# Mutating a nanobody against an AsnC/Lrp domain protein

The target is the transcription regulator AsnC/Lrp ligand binding domain-containing protein from Paracoccaceae.

Target sequence: MRCVFVQFRCQPGKTYNVANDIYDREVVSELYSTSGEYDLIAKIYIPEDADVGHWLTEKLFDIPGISRTLTTMTFRAF

Starting nanobody, numbered sequentially along the chain: QVQLQESGGGLVQAGGSLRLSCAASGTISSNDRMGWYRQAPGKEREFVAAIFGGGYTFYADSVKGRFTISRDNAKNTVYLQMNSLKPEDTAVYYCAVSKLGSGPRPQKKYWGQGTQVTVSS

The predicted pose of the binder on its target:
Amino acid sequence: MRCVFVQFRCQPGKTYNVANDIYDREVVSELYSTSGEYDLIAKIYIPEDADVGHWLTEKLFDIPGISRTLTTMTFRAF
Amino acid sequence: QVQLQESGGGLVQAGGSLRLSCAASGTISSNDRMGWYRQAPGKEREFVAAIFGGGYTFYADSVKGRFTISRDNAKNTVYLQMNSLKPEDTAVYYCAVSKLGSGPRPQKKYWGQGTQVTVSS
Repeated sequence: MRCVFVQFRCQPGKTYNVANDIYDREVVSELYSTSGEYDLIAKIYIPEDADVGHWLTEKLFDIPGISRTLTTMTFRAF
Repeated sequence: QVQLQESGGGLVQAGGSLRLSCAASGTISSNDRMGWYRQAPGKEREFVAAIFGGGYTFYADSVKGRFTISRDNAKNTVYLQMNSLKPEDTAVYYCAVSKLGSGPRPQKKYWGQGTQVTVSS
């Protein structure tokens, strides 16, 4: 499994709609509301053999109310 | 594992009220999301209401202002107060708990068996 972090910027007033839909997809390990440029951050484990961009689009990015995402790949845990 | 048992369903006249309860057993955190879904005959199961960790509530547009979700974390119980009931609210109501994930394990949703709500005109 490959660990990635995805930050979501949500349309005004849509953060809890998006969070609710993310919960229903049952694909993230952890989900938090955040301050700053983004409204949510998710910790996600993706199969090693999956295309990360395609996997995220198929599982999460079609959720209505998302205006922007930032995916952070990880390489090594310390 | 989580086991869920709904109660409080029944037959009620339009404009009436019902209060659903759902007791959860097993390992539940105050941060787990609890919620209600419903399924009418011939339709897909649809979201009704949820209460997140920290107490924030969220409702489907069709029930907003009429239904109120609440939880008692000490009893691991979620409630749905349904007021101003309409015949279109007739459905089997399901309780759900979405547990936080751990490491590679994703969030997982557990379902109750359902309780029938019938609203007569």

All structures and effects on binding described here come from computation rather than experiment.

## G103->M

G103, in the nanobody's CDR3, makes a backbone hydrogen bond to target S29. Grafting G103->M onto the starting design is predicted to loosen its grip on the target, so the starting design remains the parent, the best design so far. The variant cannot be placed reliably on the target, which leaves no contacts to explain the drop.

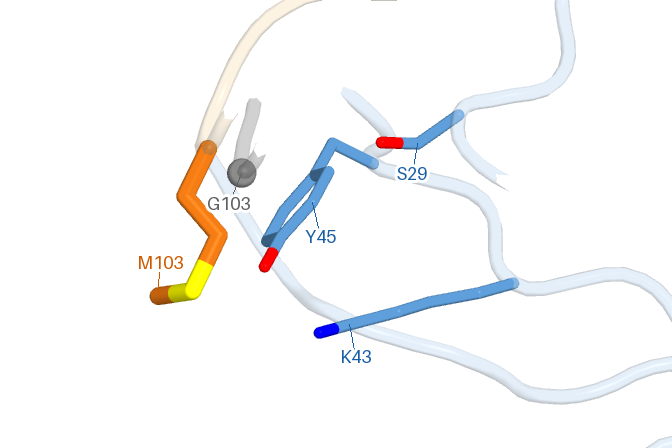
G103->M near target S29, K43 and Y45, with the old side chain gray, the new one orange and target residues blue. Only one of the repeated predictions is pictured each time, with dashes for its possible hydrogen bonds; a bond that most other predictions lack is treated as absent in the text.

## Q107->N

Q107 in CDR3 rests against target Y23 and V28 and pairs its backbone with that of V28. The Q107->N mutant is expected to bind more avidly than the parent, and replaces it.

N107 keeps the backbone pairing, contacts target Y23 and E26, and hydrogen-bonds to the backbone of target Y23, V27 and V28. Being one methylene shorter probably puts its amide in register with the target's main chain, outweighing a lost contact between binder S98 and target Y23.

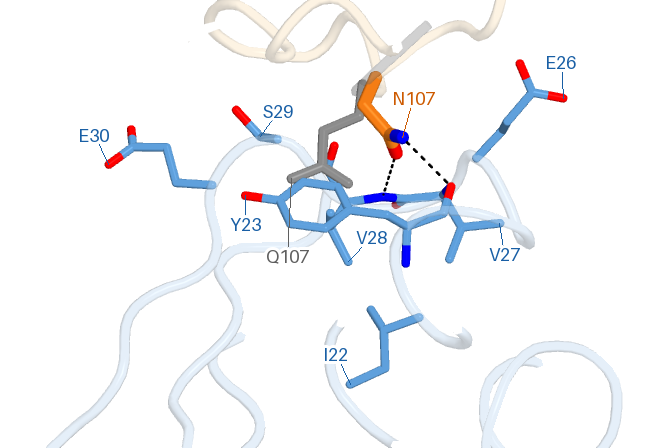
Q107->N among target Y23, E26, V27 and V28.

## F58->L

F58 in CDR2 lies against the target's helical residues Y16, N17 and N20. Variant F58->L is predicted to be affinity-enhancing and is carried forward with N107. Leucine touches the same residues, so the contacts alone don't explain the gain. A smaller aliphatic group may fit the helix more comfortably than a flat ring.

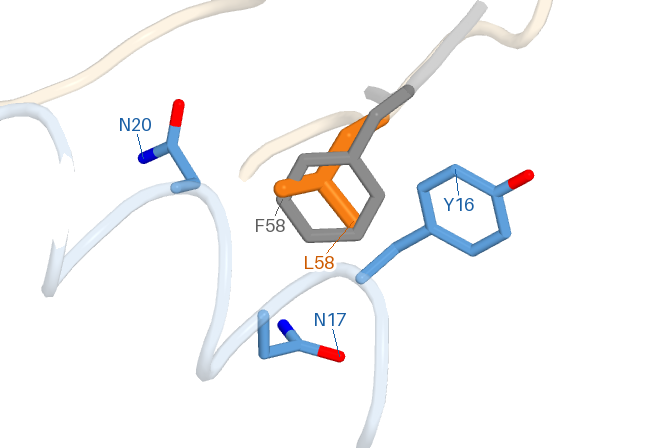
F58->L beside target Y16, N17 and N20.

## S98->T

In the current parent, S98 in CDR3 only grazes target Y23. As a result of S98->T, predicted affinity is gained, and the mutation is kept.

T98 now packs against that tyrosine, and binder R33 picks up a hydrogen bond to the backbone of target N20. The added methyl group plausibly fills a small gap beside the aromatic ring.

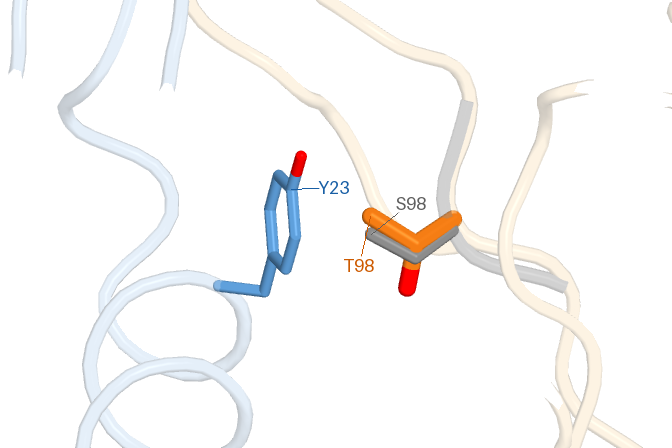
S98->T next to target Y23.

## G101->L

G101 in CDR3 forms a main-chain hydrogen bond with the backbone of target S29, a strand residue. Putting G101->L into the parent greatly loosens its modelled grip, and the mutation is dropped.

The hydrogen bond disappears, L101 hardly reaches S29, and binder N107 stops packing against target Y23. A side chain here may keep the loop from approaching the strand properly.

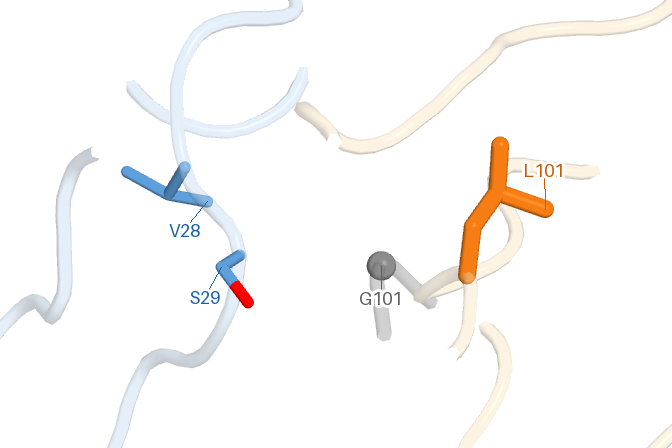
G101->L near target V28 and S29.

## G101->S

A much smaller side chain now replaces the same glycine, the backbone partner of target S29. The G101->S mutant is expected to bind far less avidly than the parent, so G101 stays.

Serine touches S29 but also loses the backbone bond. Since small polar and large nonpolar residues both fail, the loop probably needs a conformation or close approach that only glycine allows.

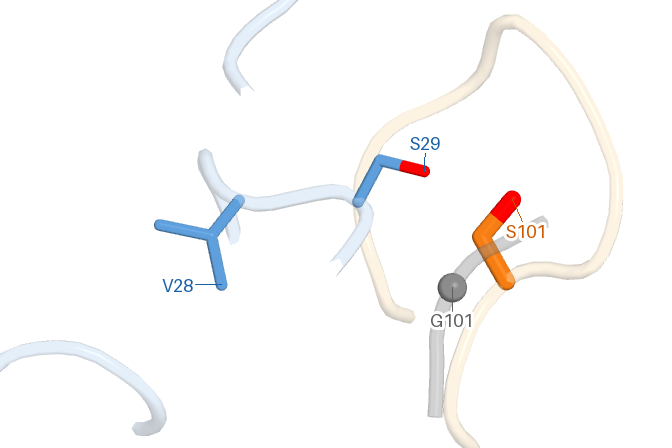
G101->S near target V28 and S29.

## P106->F

P106 in CDR3 sits against V27 in a target loop. Variant P106->F is computed to be strongly affinity-lowering and is discarded.

F106 retains the V27 contact and even reaches target Y45, so missing contacts aren't the explanation. Proline restricts the backbone, and its likely role in shaping CDR3 may matter more than added surface.

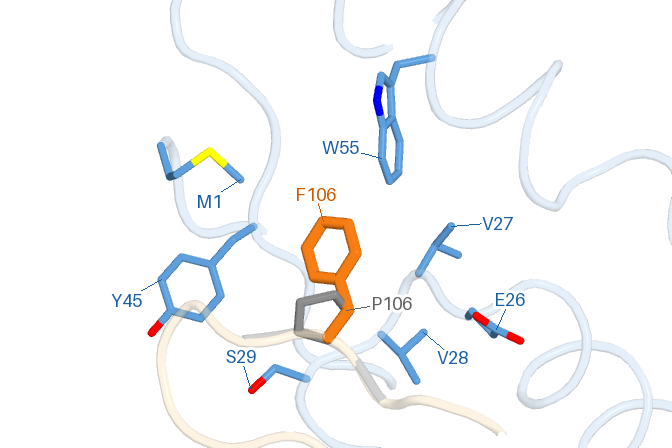
P106->F with surrounding target residues, including V27, Y45 and W55.

## R105->E

This mutation reverses the charge of CDR3 residue R105, which only brushes target V28 and S29 in the parent. With R105->E, predicted affinity is essentially neither gained nor lost, and the parent keeps arginine. Glutamate makes the same marginal contact, suggesting that charge matters little here.

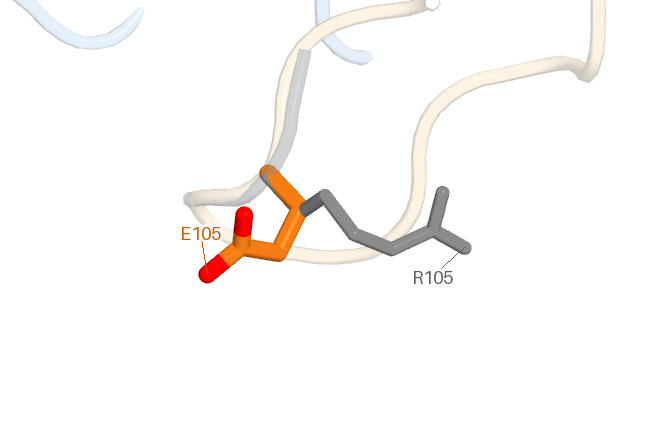
R105->E, with no target residue close enough to be drawn.

## P106->E

Here the CDR3 proline lying against target V27 becomes an acidic residue. Grafting P106->E onto the parent is predicted to loosen its grip sharply, so P106 is retained.

No dependable bound arrangement emerges, and the new contacts are unknown. Together with the phenylalanine result, this fits the idea that the loop relies on proline's rigidity.

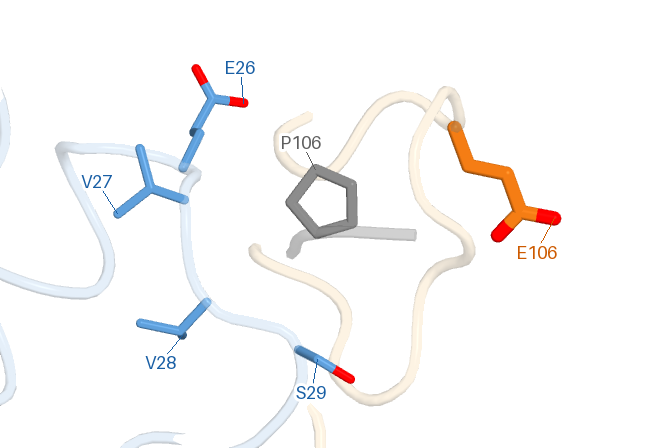
P106->E laid onto the parent's pose, near target E26, V27, V28 and S29.

## G103->H

G103, with its backbone hydrogen bond to target S29, is now exchanged for histidine. The G103->H mutant is expected to bind much less avidly than the parent and is set aside.

H103 hydrogen-bonds to target E30 and contacts target K43 and Y45, but the S29 bond is gone. As methionine is also unfavorable, a bulky side chain here probably disturbs the backbone of CDR3 by more than new contacts can repay.

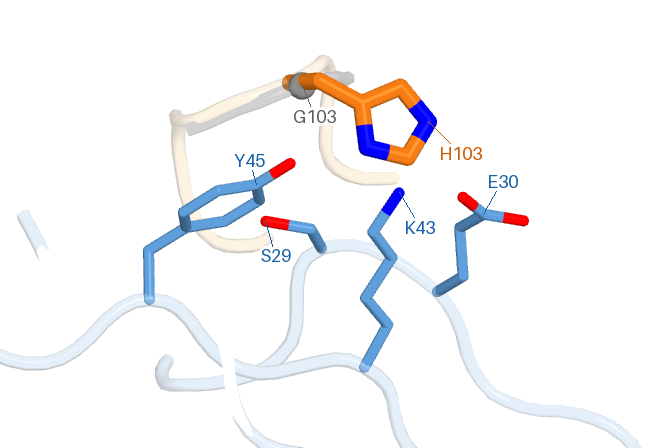
G103->H among target S29, E30, K43 and Y45.

## L58->Q

L58 in CDR2 covers target Y16, N17 and N20, and glutamine is a polar substitute of similar size. Variant L58->Q is predicted to be affinity-lowering, so leucine stays.

Q58 holds on to Y16 alone. Binder R33 loses its salt bridge with target D24 and its bond to the backbone of target N20, while binder F52 also loses contact with N20. The amide seems to sit poorly here and unsettle its neighbors.

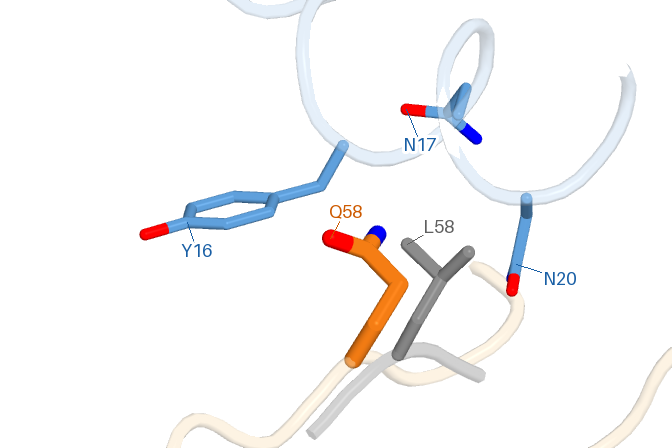
L58->Q beside target Y16, N17 and N20.

## T98->I

T98 in CDR3 leans on target Y23, and isoleucine keeps its branching while removing the hydroxyl. As a result of T98->I, computed affinity stays about the same, and the parent keeps threonine.

I98 still meets the tyrosine, suggesting that nonpolar contact matters more than the hydroxyl. Any benefit from its size may be offset nearby: binder R33 loses its bond to the target N20 backbone and its Y23 contact, and binder K109 no longer packs against target D24.

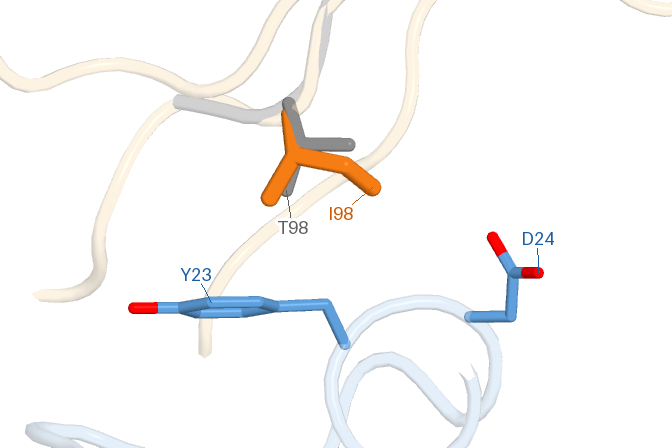
T98->I next to target Y23 and D24.

## L58->I

Leucine's isomer takes its place against target Y16, N17 and N20. Introducing L58->I leaves the parent's predicted grip about unchanged, and the mutation is not adopted.

I58 touches N17 and N20 but gives up Y16, and binder K109 loses its packing against target D24. The site appears to accept either branching pattern in an aliphatic side chain of this size.

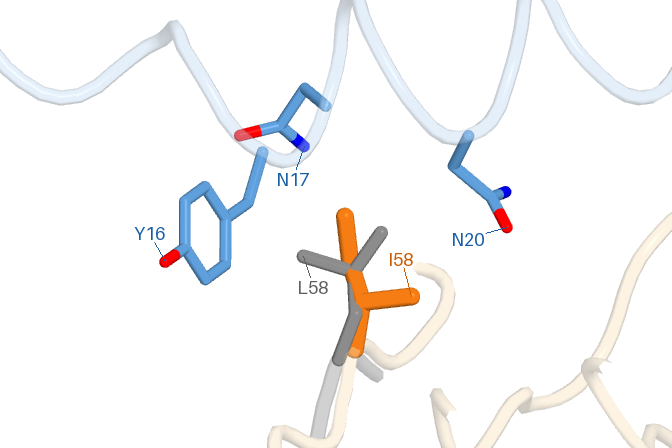
L58->I beside target Y16, N17 and N20.

## L58->F

This variant restores the original phenylalanine where L58 meets target Y16, N17 and N20, now with binder T98 present. The L58->F mutant is expected to bind less avidly than the parent, which keeps L58.

The ring touches the same residues, while T98 loses its contact with target Y23. Leucine is thus preferred in both backgrounds, probably because of its shape.

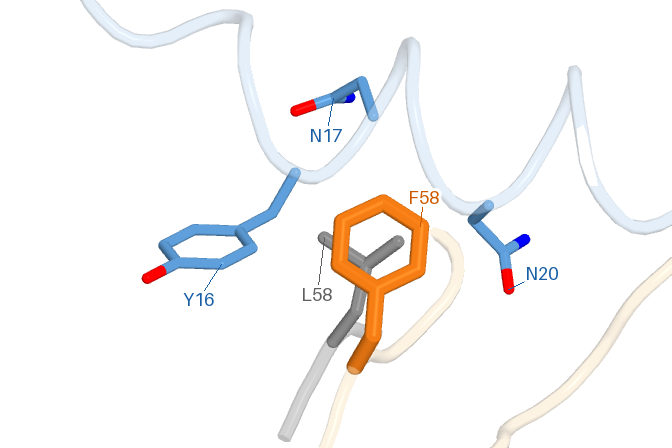
L58->F beside target Y16, N17 and N20.

## Y56->G

Y56 in CDR2 rests against target Y16, and glycine removes its side chain entirely. Variant Y56->G is predicted to be affinity-enhancing and becomes the parent.

G56 scarcely contacts Y16, and binder K109 loses packing against target D24, so the contacts don't account for the gain. Perhaps the tyrosine is awkward to accommodate, or glycine relaxes the CDR2 turn.

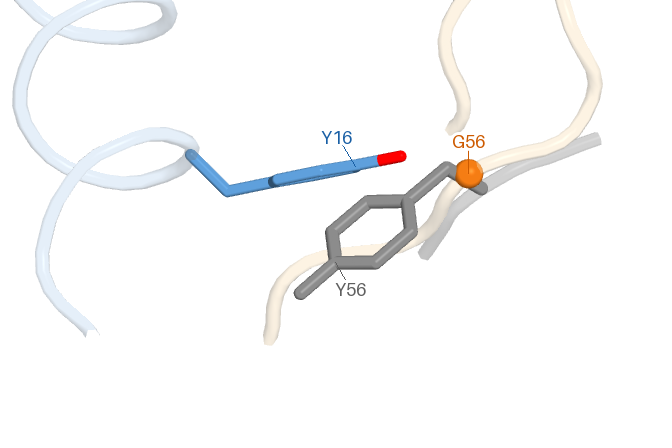
Y56->G next to target Y16.

## L58->G

With G56 in place, the leucine spanning target Y16, N17 and N20 is also reduced to glycine. As a result of L58->G, much predicted affinity is lost, and the parent stands.

G58 retains only a faint contact with Y16, and binder R33 loses its bond to the target N20 backbone. Binder Y37 and K109 gain packing against target D24, apparently too little to make up for uncovering the helix.

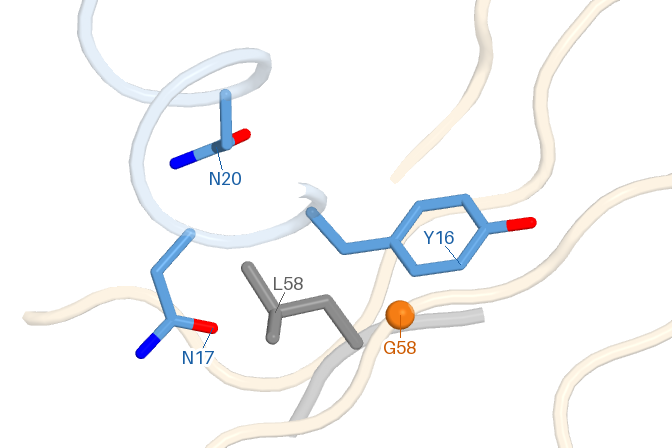
L58->G beside target Y16, N17 and N20.

## Y56->G + F58->L + S98->T + Q107->N

This combination is the best design overall. It is predicted to bind far better than the starting nanobody, and its interface is modelled with confidence.

Final sequence: QVQLQESGGGLVQAGGSLRLSCAASGTISSNDRMGWYRQAPGKEREFVAAIFGGGGTLYADSVKGRFTISRDNAKNTVYLQMNSLKPEDTAVYYCAVTKLGSGPRPNKKYWGQGTQVTVSS

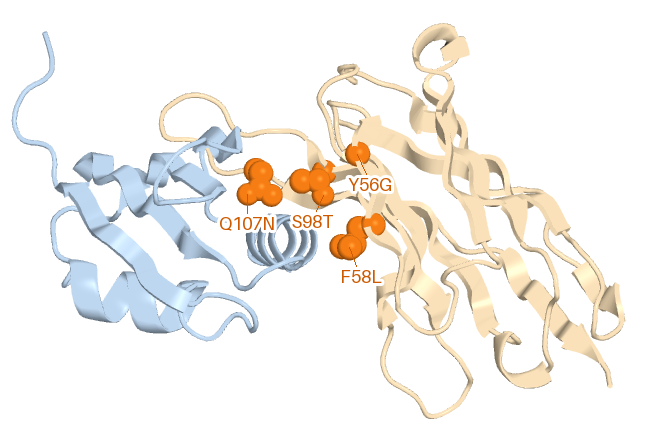
The final complex, with the target pale blue, the nanobody pale orange and the side chains that differ from the start as orange spheres.

## What this target wants from a binder

Along the target helix from Y16 to D24, the predictions favor a medium aliphatic residue, leucine or isoleucine, at binder position 58, and threonine or isoleucine at 98 against target Y23. At binder position 56, glycine is preferred to tyrosine. Binder F47 and F52 add aromatic packing, while R33, Y37 and K109 make polar contacts with target D24, although no variant tests these residues.

Along target E26 to S29, the predictions favor hydrogen bonds involving the backbone. That means asparagine at binder position 107, with G101, G103 and P106 preserved, probably to maintain the shape of CDR3. Binder position 105 tolerates either charge.

They argue against phenylalanine, glutamine or glycine at binder position 58, and against replacing those CDR3 glycines or P106, even when the substitute touches more of the target.